Designing a minibinder against a LysR family regulator

The target is a LysR family transcriptional regulator from Micromonospora, possibly just one domain of it.

Target sequence: MRLGLPPDGIDRHDESHYSDDCLVMTSQAEPVDIRGYQVNERELQAFVAVAEHGRMDMAARALGYSQPAVSYQIKCLEMTLGTKLFVRTSAGVTLTRSGALMLPSVQAVLTLMRGIKATTADLALAG

Starting binder: SSRARKIERIQRKGLNIMQKFALALMQGVLKEKAEPDEEAEGGSGDGDDEEERELNLIAKVLESNAKQLERMERIDDEFKREVRSL

All structures and outcomes here are model predictions, and experiments might show otherwise.

Problem 1. Which is predicted to bind more strongly, the starting binder or a variant with L23A and I58H?

Solution. The starting binder, which remains the current lead. Its Leu23, in the first helix, rests on the target's Tyr37–Val39 loop, whereas alanine only grazes Val39. His58 gains contact with target Leu101, but that apparently cannot make up for the lost packing.

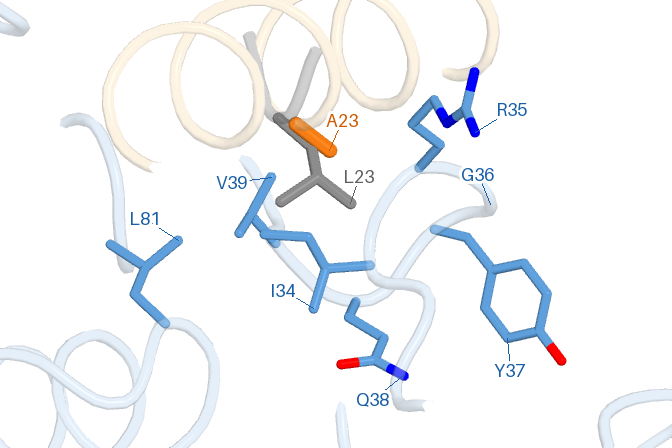
L23A near target Tyr37, Gln38 and Val39, with the old side chain gray, the new one orange and target residues blue. In every panel, a dashed line is a polar contact in that particular model; the text follows the consensus of the predictions, so the two can differ.

Problem 2. How would predicted binding shift with K20E and F79N?

Solution. It would likely weaken. Phe79, in the binder's second helix, covers target Ile116 and Thr120, while Lys20 only brushes target Gln38. Replacing the ring with a small polar group is the likelier cause, though the variant has no reliable pose to confirm this.

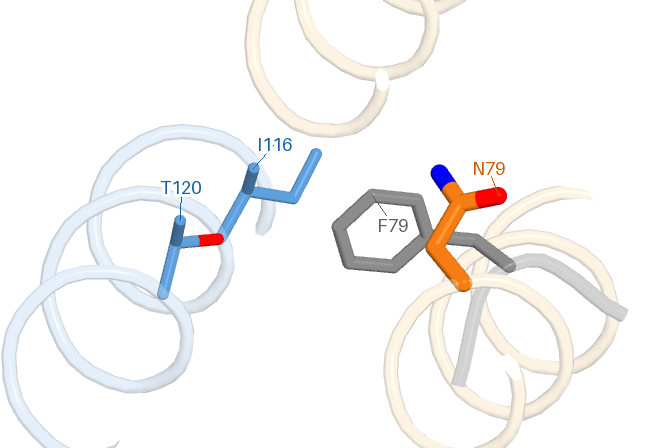
F79N beside target Ile116 and Thr120.

Problem 3. Do L15F and L23K help or hurt?

Solution. They hurt predicted binding greatly. The binder's Leu15 sits against target Met113, Ile116 and Lys117. A ring might crowd that site, and lysine puts a charge where Leu23 meets the target loop, but the variant cannot be placed with confidence.

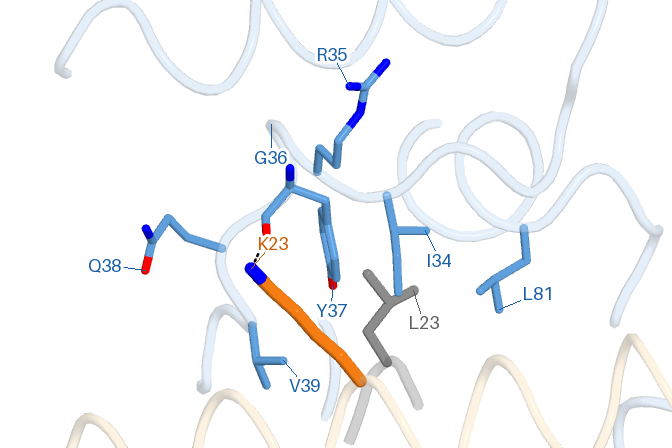
L23K near target Tyr37, Gln38 and Val39.

Problem 4. Rank Q11N, L15I and M26F together against the current lead: which should bind more strongly?

Solution. The current lead, by a wide predicted margin. Its Gln11 hydrogen-bonds to target Thr120, and its flexible Met26 nestles among target Leu77, Leu81, Met102 and Val106. A shorter amide, a differently branched residue 15 or a rigid ring could each spoil the fit; no dependable pose emerges.

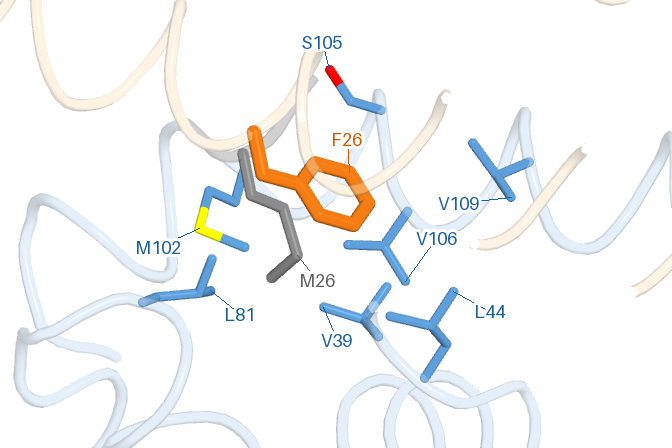
M26F among target Leu81, Met102 and Val106.

Problem 5. What would L23M and K33Y do to predicted binding?

Solution. It would probably not shift, so neither is kept. Met23 holds target Tyr37 and Gln38 and trades Val39 for Thr80 and Leu81. Tyr33 gives up lysine's hydrogen bond to target Ser98 but adds packing on Leu101. These exchanges seem to balance.

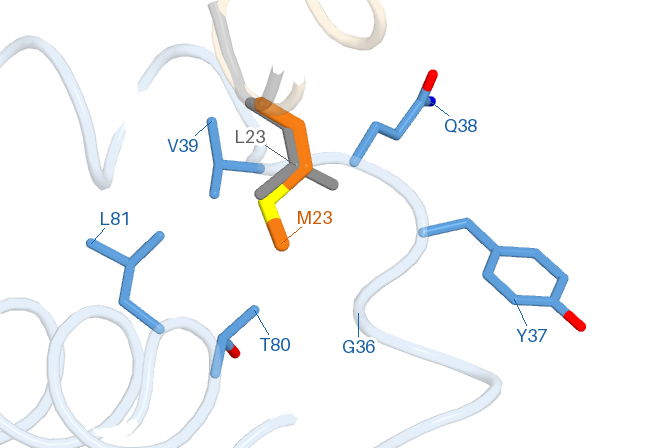
L23M near target Tyr37, Gln38, Thr80 and Leu81.

Problem 6. Are L15Y, L23F and F79H a help or a hindrance?

Solution. A large hindrance in the prediction. Rings replace both binder leucines, and a more polar ring replaces the phenylalanine over target Ile116. The pose is uncertain, but the results so far suggest that positions 15 and 23 prefer nonaromatic, hydrophobic chains.

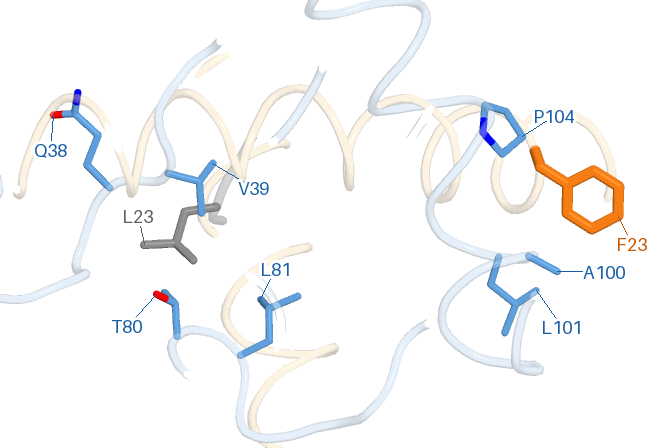
L23F, with the variant laid onto the earlier design's pose, near target Gln38, Val39 and Leu81.

Problem 7. Which has the stronger modelled binding, the current lead or a variant with L25F and L69R?

Solution. The current lead. Its Leu25 lies against target Ser105, and its Leu69 skims target Ala108. Added bulk or charge may fit poorly beside these small residues, though the variant's placement is too doubtful to tell.

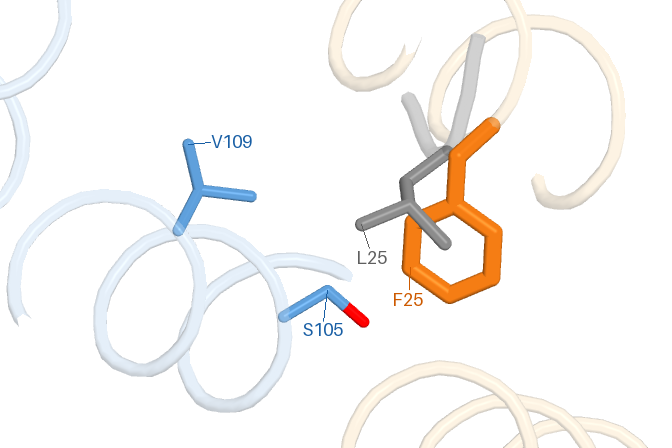
L25F beside target Ser105 and Val109.

Problem 8. How would predicted binding change if the binder took on Q19L and K33T?

Solution. It would probably strengthen, and this variant becomes the current lead. Leu19 loses glutamine's hydrogen bond to the backbone of target Glu41 but packs against Asn40, Glu41 and Met113. The binder's Met26 also reaches target Val39 and Leu44, while Thr33 only brushes the region around target Ser98. Better hydrophobic packing may outweigh the lost hydrogen bonds, though neither substitution is tested alone.

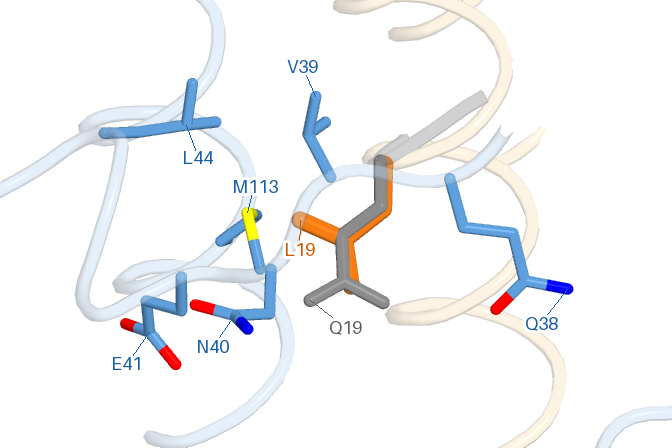
Q19L near target Asn40, Glu41 and Met113.

Problem 9. Do R3K and L19V help or hurt?

Solution. They are predicted to hurt. Lys3 loses arginine's hydrogen bond to the backbone of target Leu123. The shorter Val19 keeps target Met113 and picks up Val39 but leaves Asn40 and Glu41. Either loss could matter.

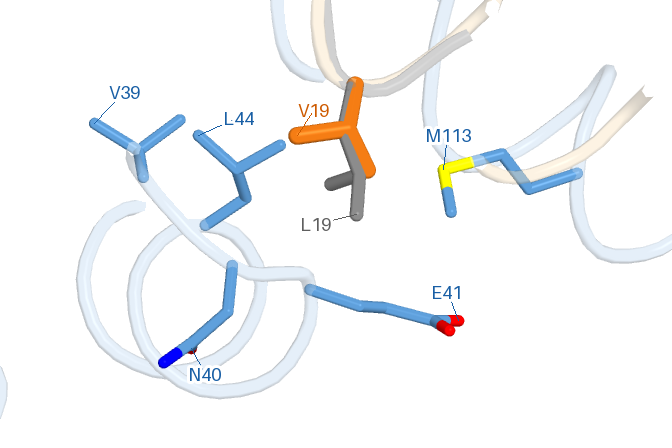
L19V near target Val39, Asn40 and Met113.

Problem 10. Rank a variant with Q11L, M26K and K80P against the current lead: which should bind more strongly?

Solution. The current lead is predicted to be far stronger. Leu11 cannot hydrogen-bond to target Thr120, Lys26 would bury a charge in a hydrophobic pocket, and proline may distort the second helix where Lys80 meets target Thr119. Without a trustworthy pose, all three remain suspects.

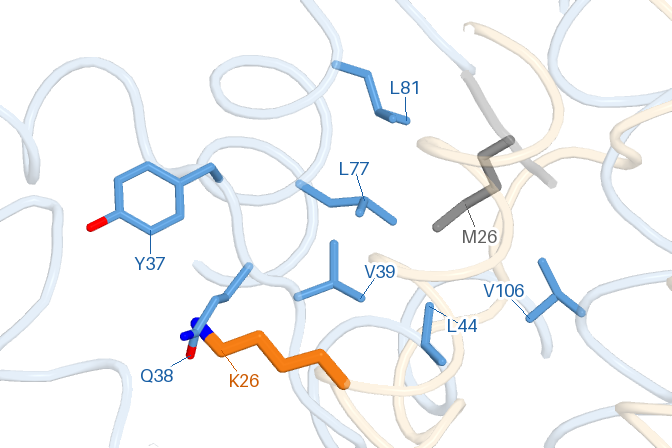
M26K, with the variant laid onto the earlier design's pose, among target Leu44, Leu77, Leu81 and Val106.

Problem 11. Which way would predicted binding move with M18F and L30H?

Solution. It would likely weaken. Phe18 meets the same target residues as methionine: Leu112, Met113 and Ile116. His30 retains target Thr83 but loses Leu81 and Met102, and the binder's Met26 slips off target Val39 and Leu44. Poorer filling of this hydrophobic patch is a plausible cause.

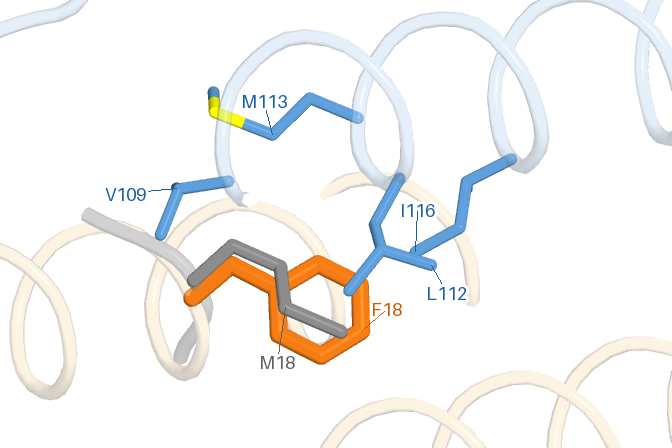
M18F, with the old binder laid onto the new pose, near target Leu112, Met113 and Ile116.

Problem 12. Do I58T and E73V help or hurt?

Solution. Neither, in the prediction, so the current lead stays. Thr58 contacts target Leu101 as isoleucine does, while Val73 loses glutamate's contact with target Leu112. These second-helix positions appear to tolerate some change.

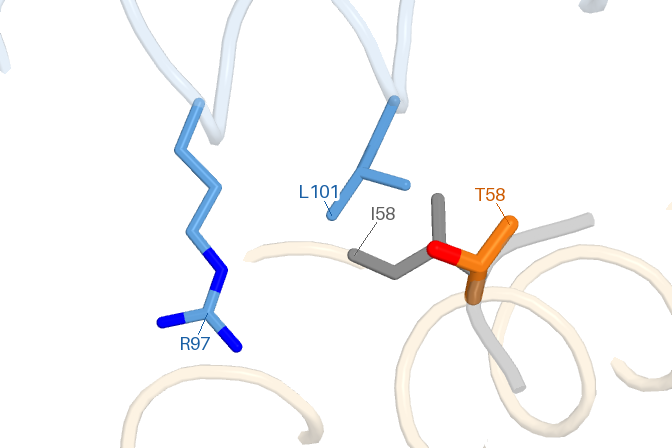
I58T near target Arg97 and Leu101.

Problem 13. Which is expected to bind more strongly, the current lead or a variant with K20Q and D76F?

Solution. The variant appears stronger and becomes the current lead. Its residue 20 stays marginal, grazing target Ile34 instead of Gln38. Whereas Asp76 hardly reaches target Ile116, Phe76 spreads over Leu112, Gly115 and Ile116. Glycine leaves room for a ring, so this packing probably contributes, although the pair is tested only together.

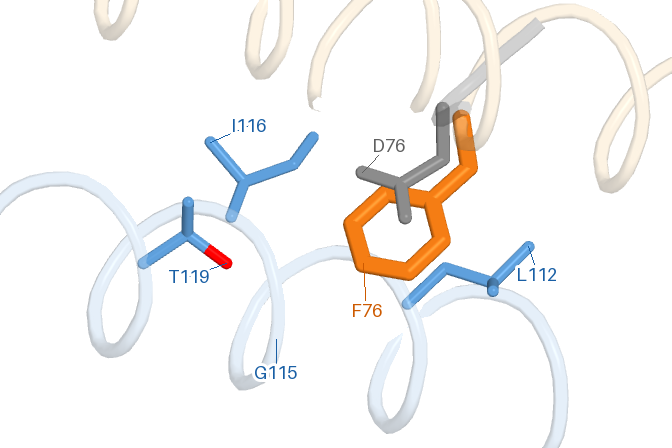
D76F, with the old binder laid onto the new pose, beside target Leu112, Gly115 and Ile116.

Problem 14. How would predicted binding respond to R3A, Q20R and L57F?

Solution. It would likely weaken. Ala3 drops the hydrogen bond to target Leu123, Arg20 merely brushes target Gln38, and Phe57 leans on target Arg97. Both replacements of the binder's Arg3 accompany a decline, hinting that its reach is useful.

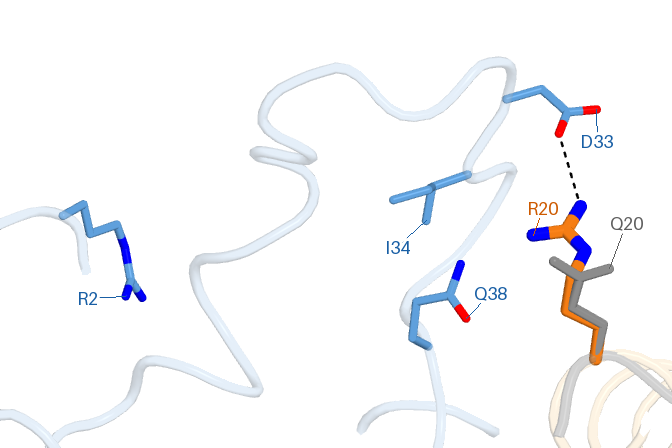
Q20R near target Ile34 and Gln38.

Problem 15. Do Q11T, L25I and S64V help or hurt?

Solution. They help predicted binding, and all three join the current lead. Thr11 preserves the hydrogen bond to target Thr120 with less packing, Ile25 still rests on target Ser105, and residue 64 has no lasting target contact before or after. The contacts do not explain the gain.

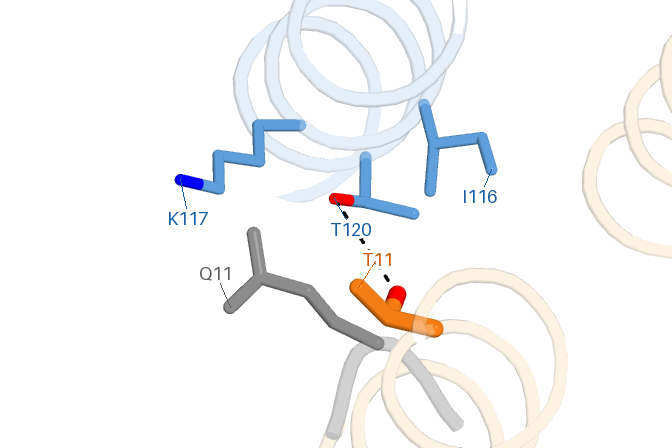
Q11T near target Ile116, Lys117 and Thr120.

Problem 16. Rank A24Q with E54Y against the current lead: which should bind more strongly?

Solution. The current lead, by prediction. The binder's residue 24 makes no stable target contact either way. Tyr54 lies against target Arg97 but cannot form glutamate's salt bridge, which probably explains the decline.

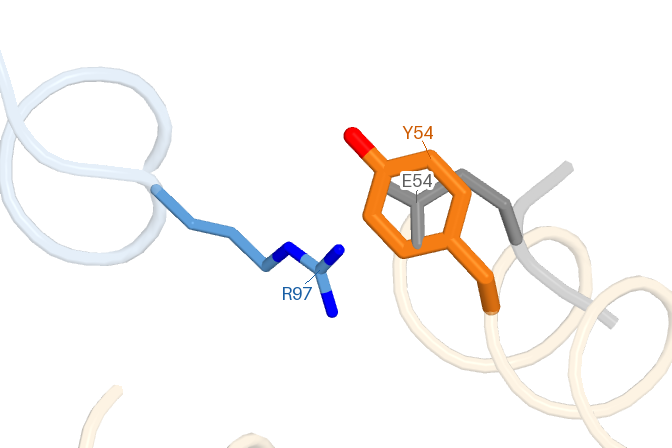
E54Y beside target Arg97.

Problem 17. How would predicted binding shift with E54Y and R84Y?

Solution. It would likely weaken. Tyr84 packs against target Leu123, which arginine only grazes, but Tyr54 again sacrifices the salt bridge to target Arg97. The added packing seems insufficient to compensate.

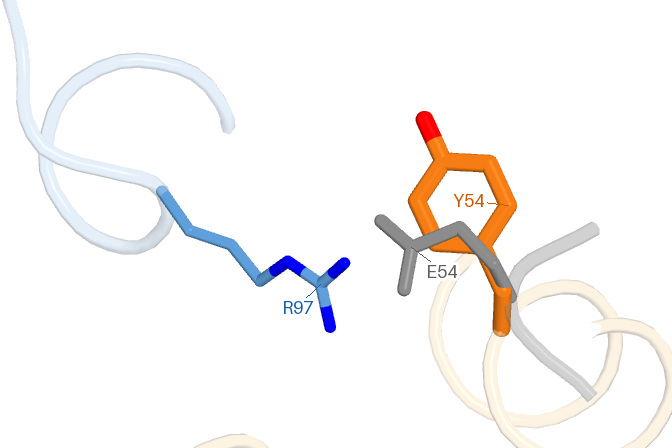
E54Y next to target Arg97.

Problem 18. Do Q27K, E54Y and N65Q help or hurt?

Solution. They hurt in the prediction. Lys27 makes glancing contact with target Tyr37. Gln65 keeps asparagine's hydrogen bond to target Ser105 and adds one to the backbone of Leu101, but the Arg97 salt bridge is lost. E54Y accompanies a decline with each set of partners, making it the likely cause.

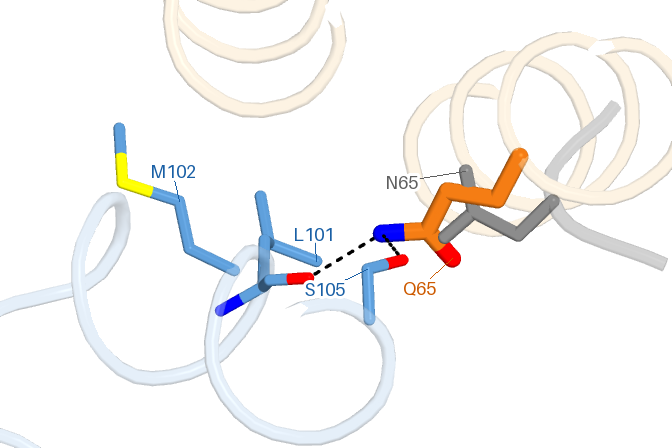
N65Q near target Leu101, Met102 and Ser105.

The best design overall comes from trial 15 and carries Q11T, Q19L, K20Q, L25I, K33T, S64V and D76F. It has a confidently modelled interface and is predicted to bind far more strongly than the starting binder.

Final binder: SSRARKIERITRKGLNIMLQFALAIMQGVLKETAEPDEEAEGGSGDGDDEEERELNLIAKVLEVNAKQLERMERIFDEFKREVRSL

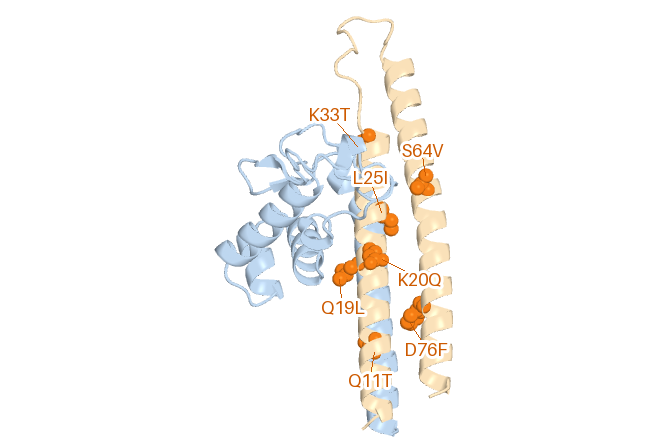
The whole final complex, with the target pale blue, the binder pale orange and side chains that differ from the start as orange spheres.

The predictions favor a binder whose first helix presents nonaromatic hydrophobic side chains: leucine at 15 and 19 around target Met113, leucine or methionine at 23 against the Tyr37 loop, and Met26 and Leu30 on the patch around target Leu81 and Met102. On the second helix, they favor phenylalanines at 76 and 79 over target Ile116.

Polar contacts complete the modelled interface. The binder's Glu54 and Glu35 pair with target Arg97, while its Thr11, Thr33 and Asn65 hydrogen-bond to target Thr120, Ser98 and Ser105, respectively. Arg3 also seems worth keeping.

The predictions disfavor rings at binder positions 15, 23, 25 and 26, charges at 23 and 26, polar replacements at 30 and 79, and tyrosine in place of Glu54. Because every trial combines substitutions, these preferences are inferences, with the case for keeping Glu54 among the best supported.